The target is protein ApaG from Nitrosomonas europaea.

Target sequence: MENERKYSIKVEVRTIYLPDQSDPEAERYVFAYTITINNTGSVASQLVSRHWIITSGDGVTREVRGLGVVGEQPLLKPGETFEYTSGTAISSIAGSMKGSYQMVAEDGFHFSVEIPEFILSVPRVLH

Starting antibody Fv, with VH and VL each numbered sequentially: VH: QITLKESGPTLVKPTQTLTLTCTVSGFSLPIHIDHWIRQPPGKALEWLGVIWHQGRKLYNAAFMSRLTITKDNSKNQVVLTMNNMDPVDTATYYCAREVSGIGGLEYWGQGTLVTVSS VL: DIQMTQSPSSLSASVGDRVTITCKASQDISRSLAWYQQKPGKAPKLLIYDADRRYTGVPDRFSGSGYGTDFTFTISSLQPEDIATYFCQQGYDDAFTFGQGTKLEIK

Structure prediction before any mutation:
């Protein structure tokens, strides 16, 4: 039975293209991404750091590592949710992000939460 | 484009409190991260602190006992308050805006020179 | 507390020269490094972000490189209008730190 998993974090991602923050002539395409993080486990866990791999459609890859998210290292009790919005820039009209959060449970256990690859794409107008 | 402008007093006496307001054109977005930086005459840039759109703050440890940064997203204003000013605090004060994901300060105000003198 | 050590502190070069400025971080900051140009009496201007990405409108004679702790800023062919002070800045831990600056003069 998986309903007793001690260390379980659910991550949901939404993205939006920000044309007013972008500069296509400089090949800079800015996106906002909203992450919802929910502790579905039975032990409180703290988000310590993040790791992102950002791939632009032209093949350029960037790696980002940093402490926390948006200036916070949230401690999530069982059932608690934390939501934040951040941004990224890519050099093509399409690309992707994937990564992980590094977590520490209150009992001292360290674990990683994978964020599956999600798409960044400039909306197209069909004619 | 986004423009930033610092406003407030240019002369402050020792021990007084400095309050500077940064007014930013347009609306504040969740990806906007606002910073205060200062530069003493002829010296290096010195980071003072940051405020996120959500209101979370982080201060330079050397100043955290006398520094407050606040933000009003509806007015797109960022306010620096620095207590107990001293002549060594004489500097040009800048506000600057980071767009998340760049890791650098894309937009800067013109700066305002604040002189601390009796 | 991440410290940035920039060298040299001042530099004199001729128009057309290749100019190199270095910045060292006290710890691994990955690619989280920016470069700024500051002309006298003006606010700093972002030139390079993410170690090697030129910002909007920056001429391609300006470039950056590096990863981890050692970073380099290069002007491939110095122009008269490049007289300025140049700063590096780490953006790894949200508490930004600037290098002390490099004053660039034309011979």
């Amino acid at each position: 039975m998986e309903n007793e998993r001690k260390y379980s974090i659910k991550v949901e991602v939404r993205t939006i293209y920000l044309p007013d923050q972008s500069d296509p002539e400089a090949e800079r395409y800015v996106f906002a991404y909203t992450i919802t993080i929910n502790n579905t486990g039975s032990v409180a866990s703290q988000l310590v750091s993040r790791h992102w791999i950002i791939t632009s459609g032209d093949g350029v890859t960037r790696e980002v590592r940093g402490l926390g998210v948006v200036g916070e290292q949230p401690l999530l009790k069982p059932g608690e949710t934390f939501e934040y919005t951040s941004g990224t820039a890519i050099s093509s009209i399409a690309g992707s992000m994937k990564g992980s959060y590094q977590m520490v449970a209150e009992d001292g256990f360290h674990f990683s939460v994978e964020i599956p690859e999600f798409i960044l794409s400039v909306p197209r107008v069909l004619h | 484009q986004i423009t930033l402008k610092e406003s407030g007093p240019t002369l402050v006496k020792p021990t007084q409190t400095l309050t500077l307001t940064c007014t930013v054109s347009g609306f504040s977005l969740p990806i906007h991260i606002d910073h205060w930086i200062r530069q003493p005459p002829g010296k290096a840039l010195e980071w003072l602190g940051v405020i996120w759109h959500q209101g979370r703050k982080l201060y330079n440890a050397a100043f955290m006992s006398r520094l407050t940064i606040t933000k009003d997203n509806s007015k797109n204003q960022v306010v620096l308050t620095m207590n107990n000013m001293d002549p060594v605090d004489t500097a040009t004060y800048y506000c600057a805006r980071e767009v998340s994901g760049i890791g650098g300060l894309e937009y800067w105000g013109q700066g305002t020179l604040v002189t601390v003198s009796s | 507390d991440i410290q940035m050590t920039q060298s040299p502190s001042s530099l004199s070069a001729s128009v057309g020269d290749r100019v190199t400025i270095t910045c060292k971080a006290s710890q691994d900051i990955s690619r989280s490094l920016a470069w700024y140009q500051q002309k006298p009496g003006k606010a700093p201007k972002l030139l390079i972000y993410d170690a090697d990405r030129r910002y909007t409108g920056v001429p391609d004679r300006f470039s950056g490189s590096g990863y981890g702790t050692d970073f380099t800023f290069t002007i491939s062919s110095l122009q008269p209008e490049d007289i300025a002070t140049y700063f590096c800045q780490q953006g790894y831990d949200d508490a930004f730190t600037f290098g002390q600056g490099t004053k660039l003069e034309i011979k």

All structures are computed, and every statement about binding is inferred from them rather than measured.

## Step 1: CDR-H1

VH His32 to Leu leaves predicted affinity about the same. The histidine hydrogen-bonds to target Gln21, which leucine only grazes. Contacts elsewhere are both lost and gained, and new packing of VH Phe27 on target Asp20 may help offset the missing bond. The starting sequence remains the working design.

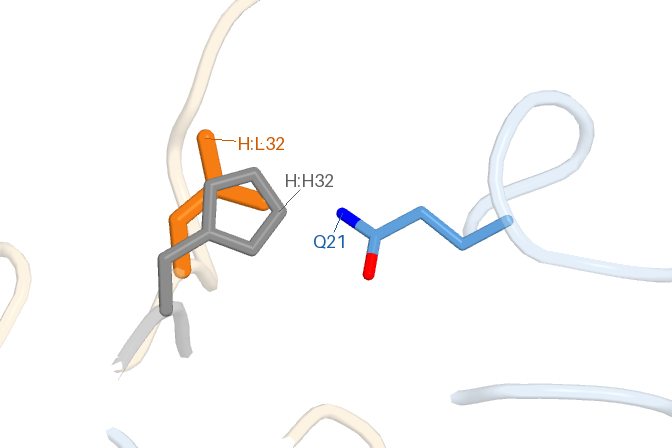
VH His32 to Leu beside target Gln21, with the old side chain in gray, the new one in orange and the target in blue. In every panel, a dashed line is a polar contact in that particular model; a bond that most other predictions lack is treated as absent in the text.

## Step 2: CDR-H2

VH Gln54 to Asn gives a better predicted binder. Glutamine only brushes target Val70 and Thr85, whereas asparagine hydrogen-bonds to target Glu72 and the Val70 backbone. Shortening the side chain by one methylene probably places the amide where it can find partners. The substitution enters the working design.

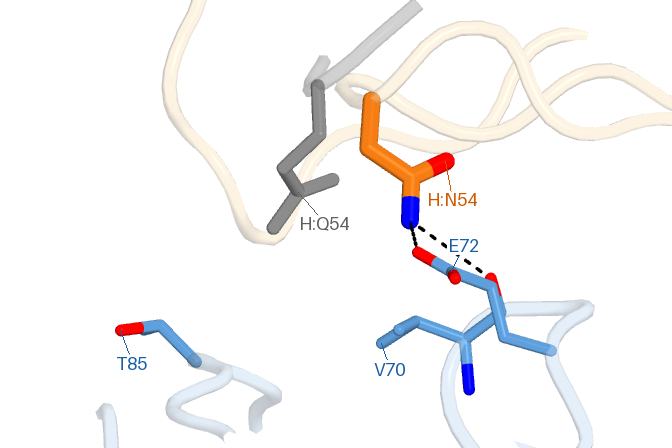
VH Gln54 to Asn, with target Val70, Glu72 and Thr85.

## Step 3: CDR-L1

With VL Ser30 to Arg, predicted affinity is much lower. Serine makes little contact with target Arg62 and Glu63. Arginine forms a salt bridge with Glu63 but also approaches target Arg65, and repulsion in this arginine-rich stretch may outweigh the new ion pair. Several VH contacts also rearrange. Serine is retained.

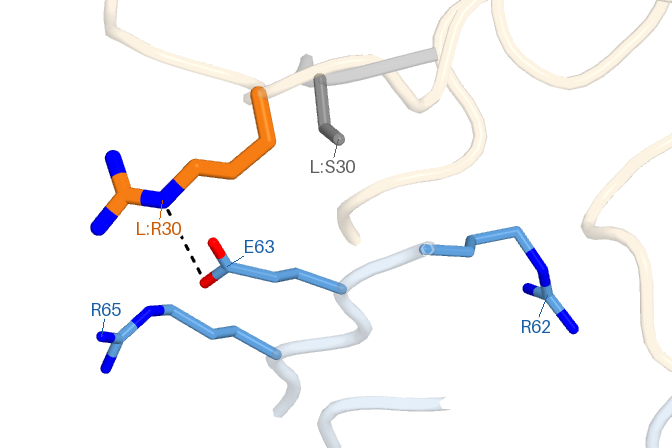
VL Ser30 to Arg, with target Arg62, Glu63 and Arg65.

## Step 4: CDR-H3 and CDR-L2

Together, VH Gly101 to Ile and VL Tyr55 to Pro are predicted to be strongly damaging. Isoleucine packs against target Gly87, but the glycine's backbone hydrogen bond to target Arg62 disappears. Proline gives up most of the tyrosine's contact with target Arg28. Both new residues restrict the backbone and could strain their loops, though their effects cannot be separated. Neither is kept.

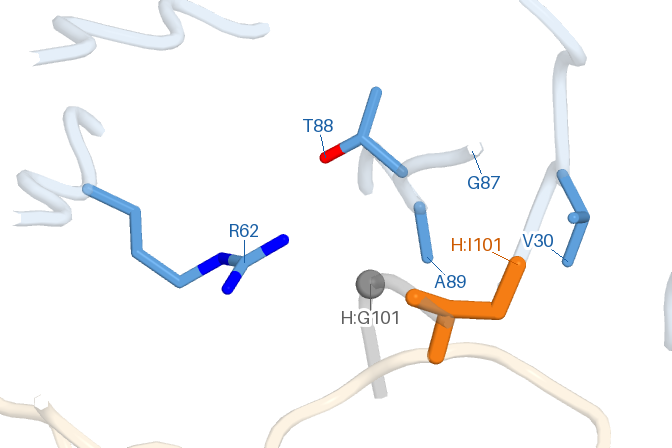
VH Gly101 to Ile, with target Val30, Arg62, Gly87, Thr88 and Ala89.

## Step 5: CDR-H3

VH Ser100 to Asp yields a much poorer predicted binder. Aspartate preserves the hydrogen bond to target Ser86 and adds a salt bridge with target Arg50, but loses the serine's packing and backbone hydrogen bond at target Gly87. VL Tyr55 and Thr56 also lose contacts with target Arg28. These losses, and the cost of stripping water from a carboxylate, plausibly exceed the gain. Serine stays.

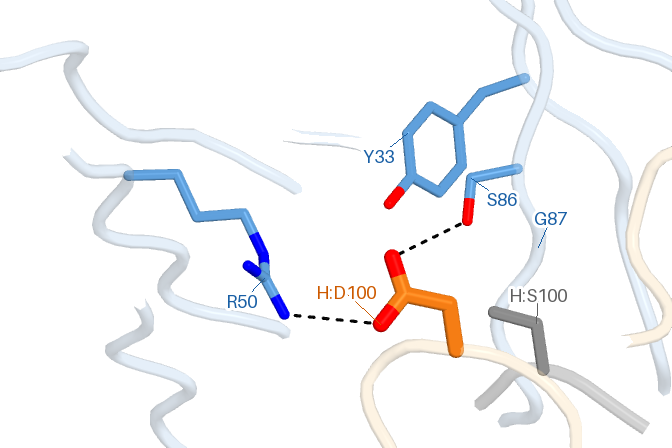
VH Ser100 to Asp, with target Tyr33, Arg50, Ser86 and Gly87.

## Step 6: CDR-H2 and CDR-H3

Predicted affinity is far lower for VH Trp52 to Leu combined with VH Val99 to Met. The tryptophan lies against target Val70 and Gly71, while the valine scarcely reaches target Gln21 and Val30. The variant cannot be placed reliably on the target, so its contacts are unknown. Loss of the broad indole surface is a plausible cause, but methionine may contribute. Both are discarded.

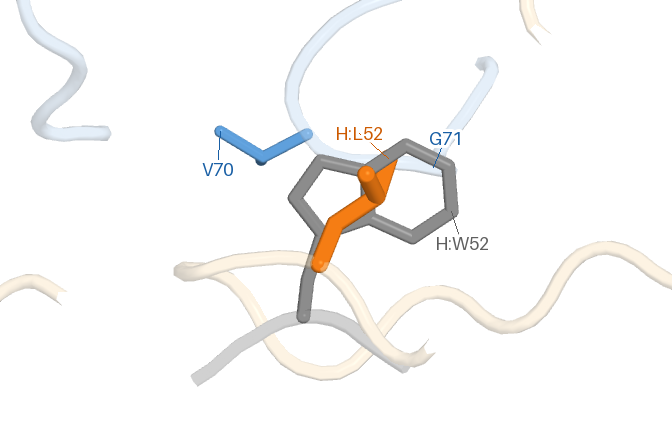
VH Trp52 to Leu, overlaid on the earlier design's pose, with target Val70 and Gly71.

## Step 7: CDR-H1

VH Ile31 to Glu is predicted to be severely damaging. Isoleucine rests against target Leu18, Ala32, Ser86 and Gly87, and the glutamate variant has no dependable modelled binding position. The nonpolar side chains of target Leu18 and Ala32 probably make a poor environment for a charge. The working design keeps isoleucine.

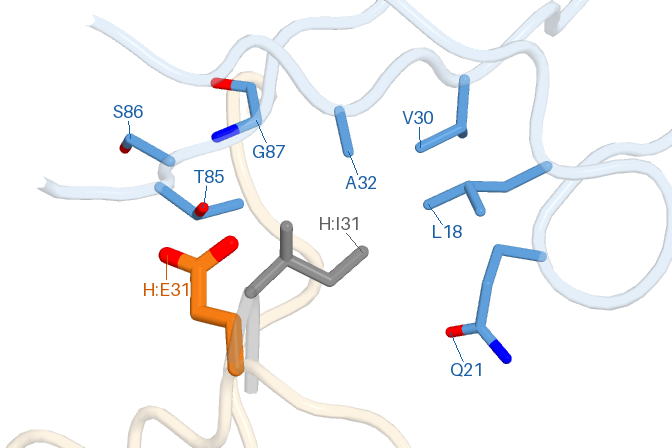
VH Ile31 to Glu, overlaid on the earlier design's pose, with target residues including Leu18, Ala32, Ser86 and Gly87.

## Step 8: CDR-L1

VL Arg31 to Thr lowers predicted affinity. Arginine reaches target Val60, whereas the shorter threonine only skims target Glu63. Target Arg28 also exchanges its contacts with VL Tyr55 and Thr56 for a salt bridge with VH Glu106. The contacts do not settle whether the local loss or this wider rearrangement is responsible. Arginine is retained.

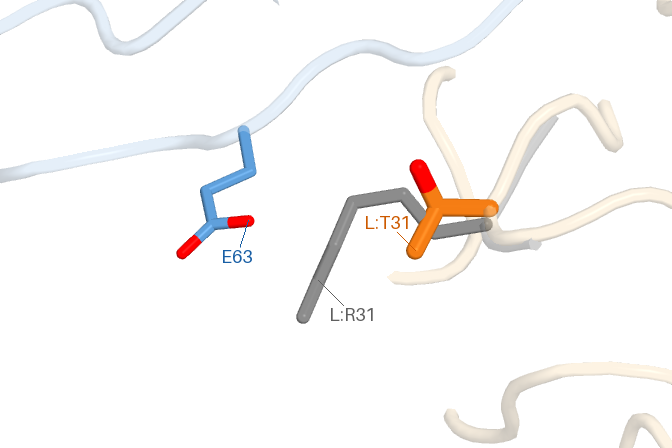
VL Arg31 to Thr near target Glu63, with the old binder overlaid on the new pose.

## Step 9: CDR-H3

With VH Gly101 to Phe, predicted affinity is higher. The backbone hydrogen bond to target Arg62 gives way to packing against target Val30, Ser86 and Gly87, suggesting that the ring covers surface that glycine leaves open. The binder also shifts: VH His53 now meets target Thr85, and the VH Ile31 backbone replaces VH His32 in bonding to target Gln21. Some of the benefit may come from this repositioning. Phenylalanine is carried forward.

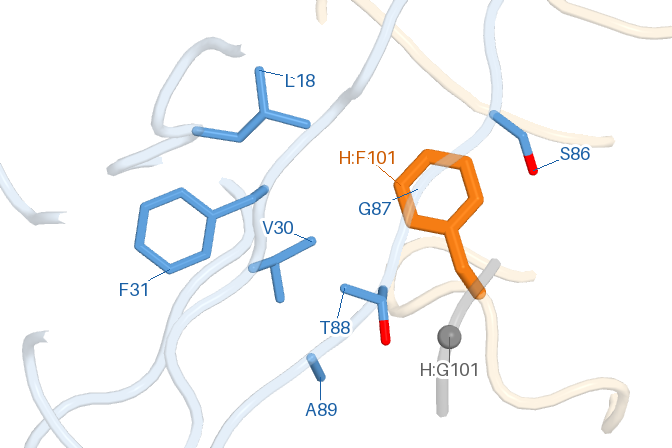
VH Gly101 to Phe, with target residues including Val30, Ser86, Gly87 and Thr88.

## Step 10: CDR-L1 and CDR-L2

VL Arg31 to Ser and VL Arg53 to Glu are predicted to be tolerated as a pair, with no clear gain. In this pose, either residue at VL position 31 only grazes target Glu63. Glutamate replaces a like-charge encounter with target Arg62 by a salt bridge. That looks favorable, and the contacts do not explain the lack of benefit. The working design is unchanged.

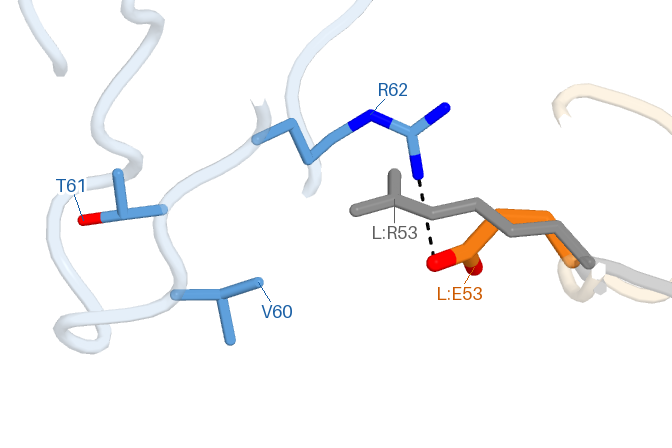
VL Arg53 to Glu, with target Val60, Thr61 and Arg62.

## Step 11: CDR-H1 and CDR-H2

Combining VH Leu29 to Pro with VH Arg56 to Gly is predicted to be advantageous. Proline keeps the leucine's packing on target Gln21 but not on Asp20. Glycine surrenders the arginine's packing on target Val70, Glu72 and Phe82, along with its salt bridge to Glu72.

These local losses do not account for the gain. The binder shifts, however, bringing VH Phe27, Ile31 and Trp52 against target Gln21, Ala32 and Gly71, respectively. Altered loop geometry may allow a better overall fit, although neither substitution can be credited alone. Both join the working design.

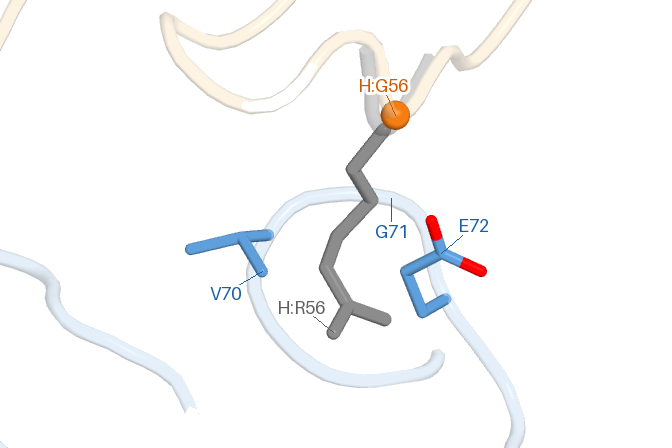
VH Arg56 to Gly near target Val70, Gly71 and Glu72, with the old binder overlaid on the new pose.

## Step 12: CDR-L2 and CDR-L3

Predicted affinity hardly changes with VL Tyr55 to His plus VL Tyr92 to Phe. Histidine loses most of the packing on target Arg28. Phenylalanine preserves the contacts with target Glu63, Val64 and Arg65 and adds a hydrogen bond between its backbone and that of Arg65. The ring therefore seems more relevant here than the hydroxyl. Neither substitution is adopted.

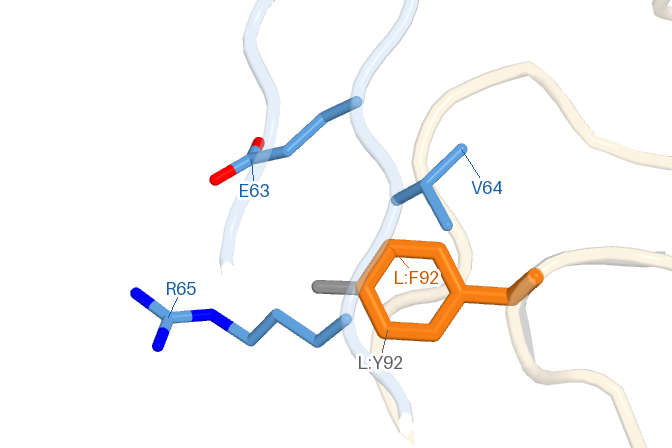
VL Tyr92 to Phe, with target Glu63, Val64 and Arg65.

## Step 13: CDR-L3

VL Asp93 to Tyr gives a comparable predicted binder. Tyrosine lies against target Arg65, which aspartate hardly reaches. Packing on a flexible, charged side chain may be worth little, or may only compensate for removing a nearby negative charge. Aspartate stays.

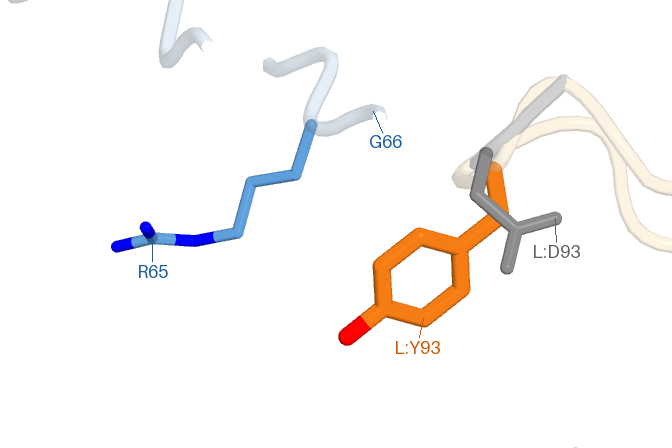
VL Asp93 to Tyr, with target Arg65 and Gly66.

## Step 14: CDR-H1 and CDR-H2

VH Ile31 to Leu together with VH Asn54 to Tyr is predicted to be neutral. Leucine keeps the backbone bond to target Gln21 and the packing on target Ala32, while exchanging target Leu18 for Thr85. Tyrosine trades the asparagine's contacts with target Val70 for packing on target Tyr84 and Thr85 and a hydrogen bond to Thr85. The new contacts appear to balance the old, and the pair is not carried forward.

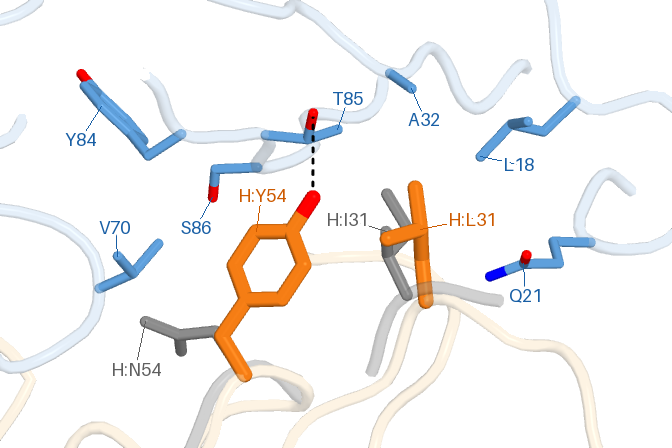
VH Ile31 to Leu and VH Asn54 to Tyr, with target residues including Leu18, Gln21, Ala32, Val70, Tyr84 and Thr85.

## Step 15: VL framework and CDR-L2

VL Tyr49 to Asn and VL Asp50 to Ser jointly leave predicted affinity much as it is. The tyrosine's packing on target Arg28 and the aspartate's salt bridge with target Arg62 both disappear. Either these contribute little, or a new hydrogen bond from VH Asn54 to target Glu72 compensates. The working design stays the same.

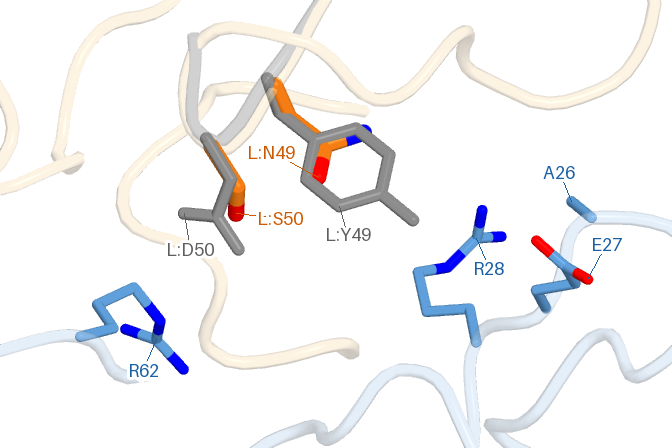
VL Tyr49 to Asn and VL Asp50 to Ser, with target Ala26, Glu27, Arg28 and Arg62.

## Step 16: CDR-H3 and CDR-L1

VH Val99 to Phe with VL Arg31 to Asn is predicted to be tolerated, without improvement. Phenylalanine keeps the backbone hydrogen bond to target Gln21 and packs against it, while VH Phe27 loses that contact. Asparagine gives up the arginine's packing on target Val60 and Arg62. New hydrogen bonds from VH Ser100 to the target Gln21 backbone and from VL Tyr92 to target Glu63 may even out the exchange. Neither substitution is kept.

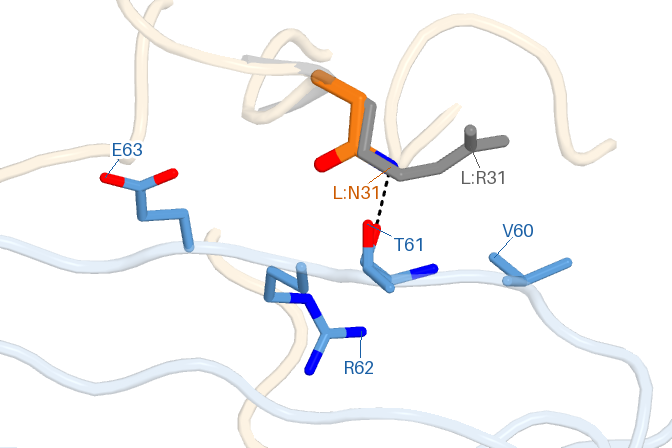
VL Arg31 to Asn, with target Val60, Thr61, Arg62 and Glu63.

## Final design

The best design carries VH Leu29 to Pro, Gln54 to Asn, Arg56 to Gly and Gly101 to Phe, with VL unchanged. Its predicted affinity is much higher than that of the start, and its interface is modelled with confidence.

Final sequence: VH: QITLKESGPTLVKPTQTLTLTCTVSGFSPPIHIDHWIRQPPGKALEWLGVIWHNGGKLYNAAFMSRLTITKDNSKNQVVLTMNNMDPVDTATYYCAREVSFIGGLEYWGQGTLVTVSS VL: DIQMTQSPSSLSASVGDRVTITCKASQDISRSLAWYQQKPGKAPKLLIYDADRRYTGVPDRFSGSGYGTDFTFTISSLQPEDIATYFCQQGYDDAFTFGQGTKLEIK

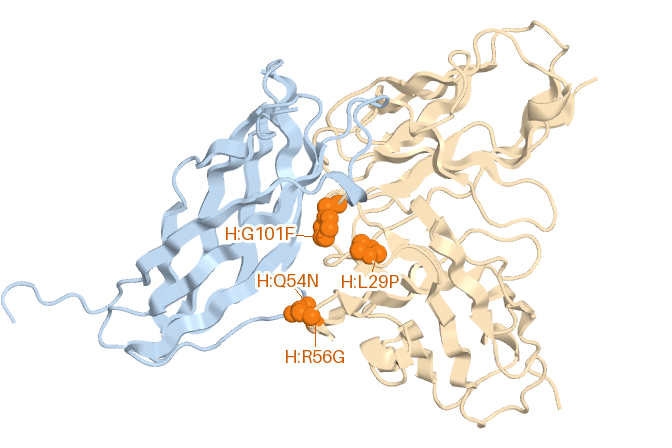
The whole final complex, with the target in pale blue, the binder in pale orange and side chains that differ from the start as orange spheres.

## What the predictions favor

The predictions favor nonpolar packing from all three VH loops. An aliphatic side chain suits VH position 31, where isoleucine meets target Leu18 and Ala32. Aromatic rings suit VH positions 52 and 101, with tryptophan on target Val70 and Gly71 and phenylalanine on target Gly87 and Thr88. VH position 54 appears to need a well-placed hydrogen-bonding group, such as asparagine reaching the target Val70 backbone. VH Pro29 and Gly56 are favored as a pair, and the backbones of VH Ile31 and Val99 hold target Gln21.

VL completes the interface around target Arg28 and from target Val60 to Arg65, and generally appears more permissive. Either tyrosine or phenylalanine fits VL position 92, and paired substitutions that add or remove a salt bridge to target Arg62 make little predicted difference.

The predictions disfavor acidic residues at VH positions 31 and 100, arginine at VL position 30 and threonine at VL position 31. They also disfavor VH Leu52 with VH Met99, and VH Ile101 with VL Pro55. On this surface, nonpolar fit and neutral hydrogen bonds are predicted to serve better than additional salt bridges.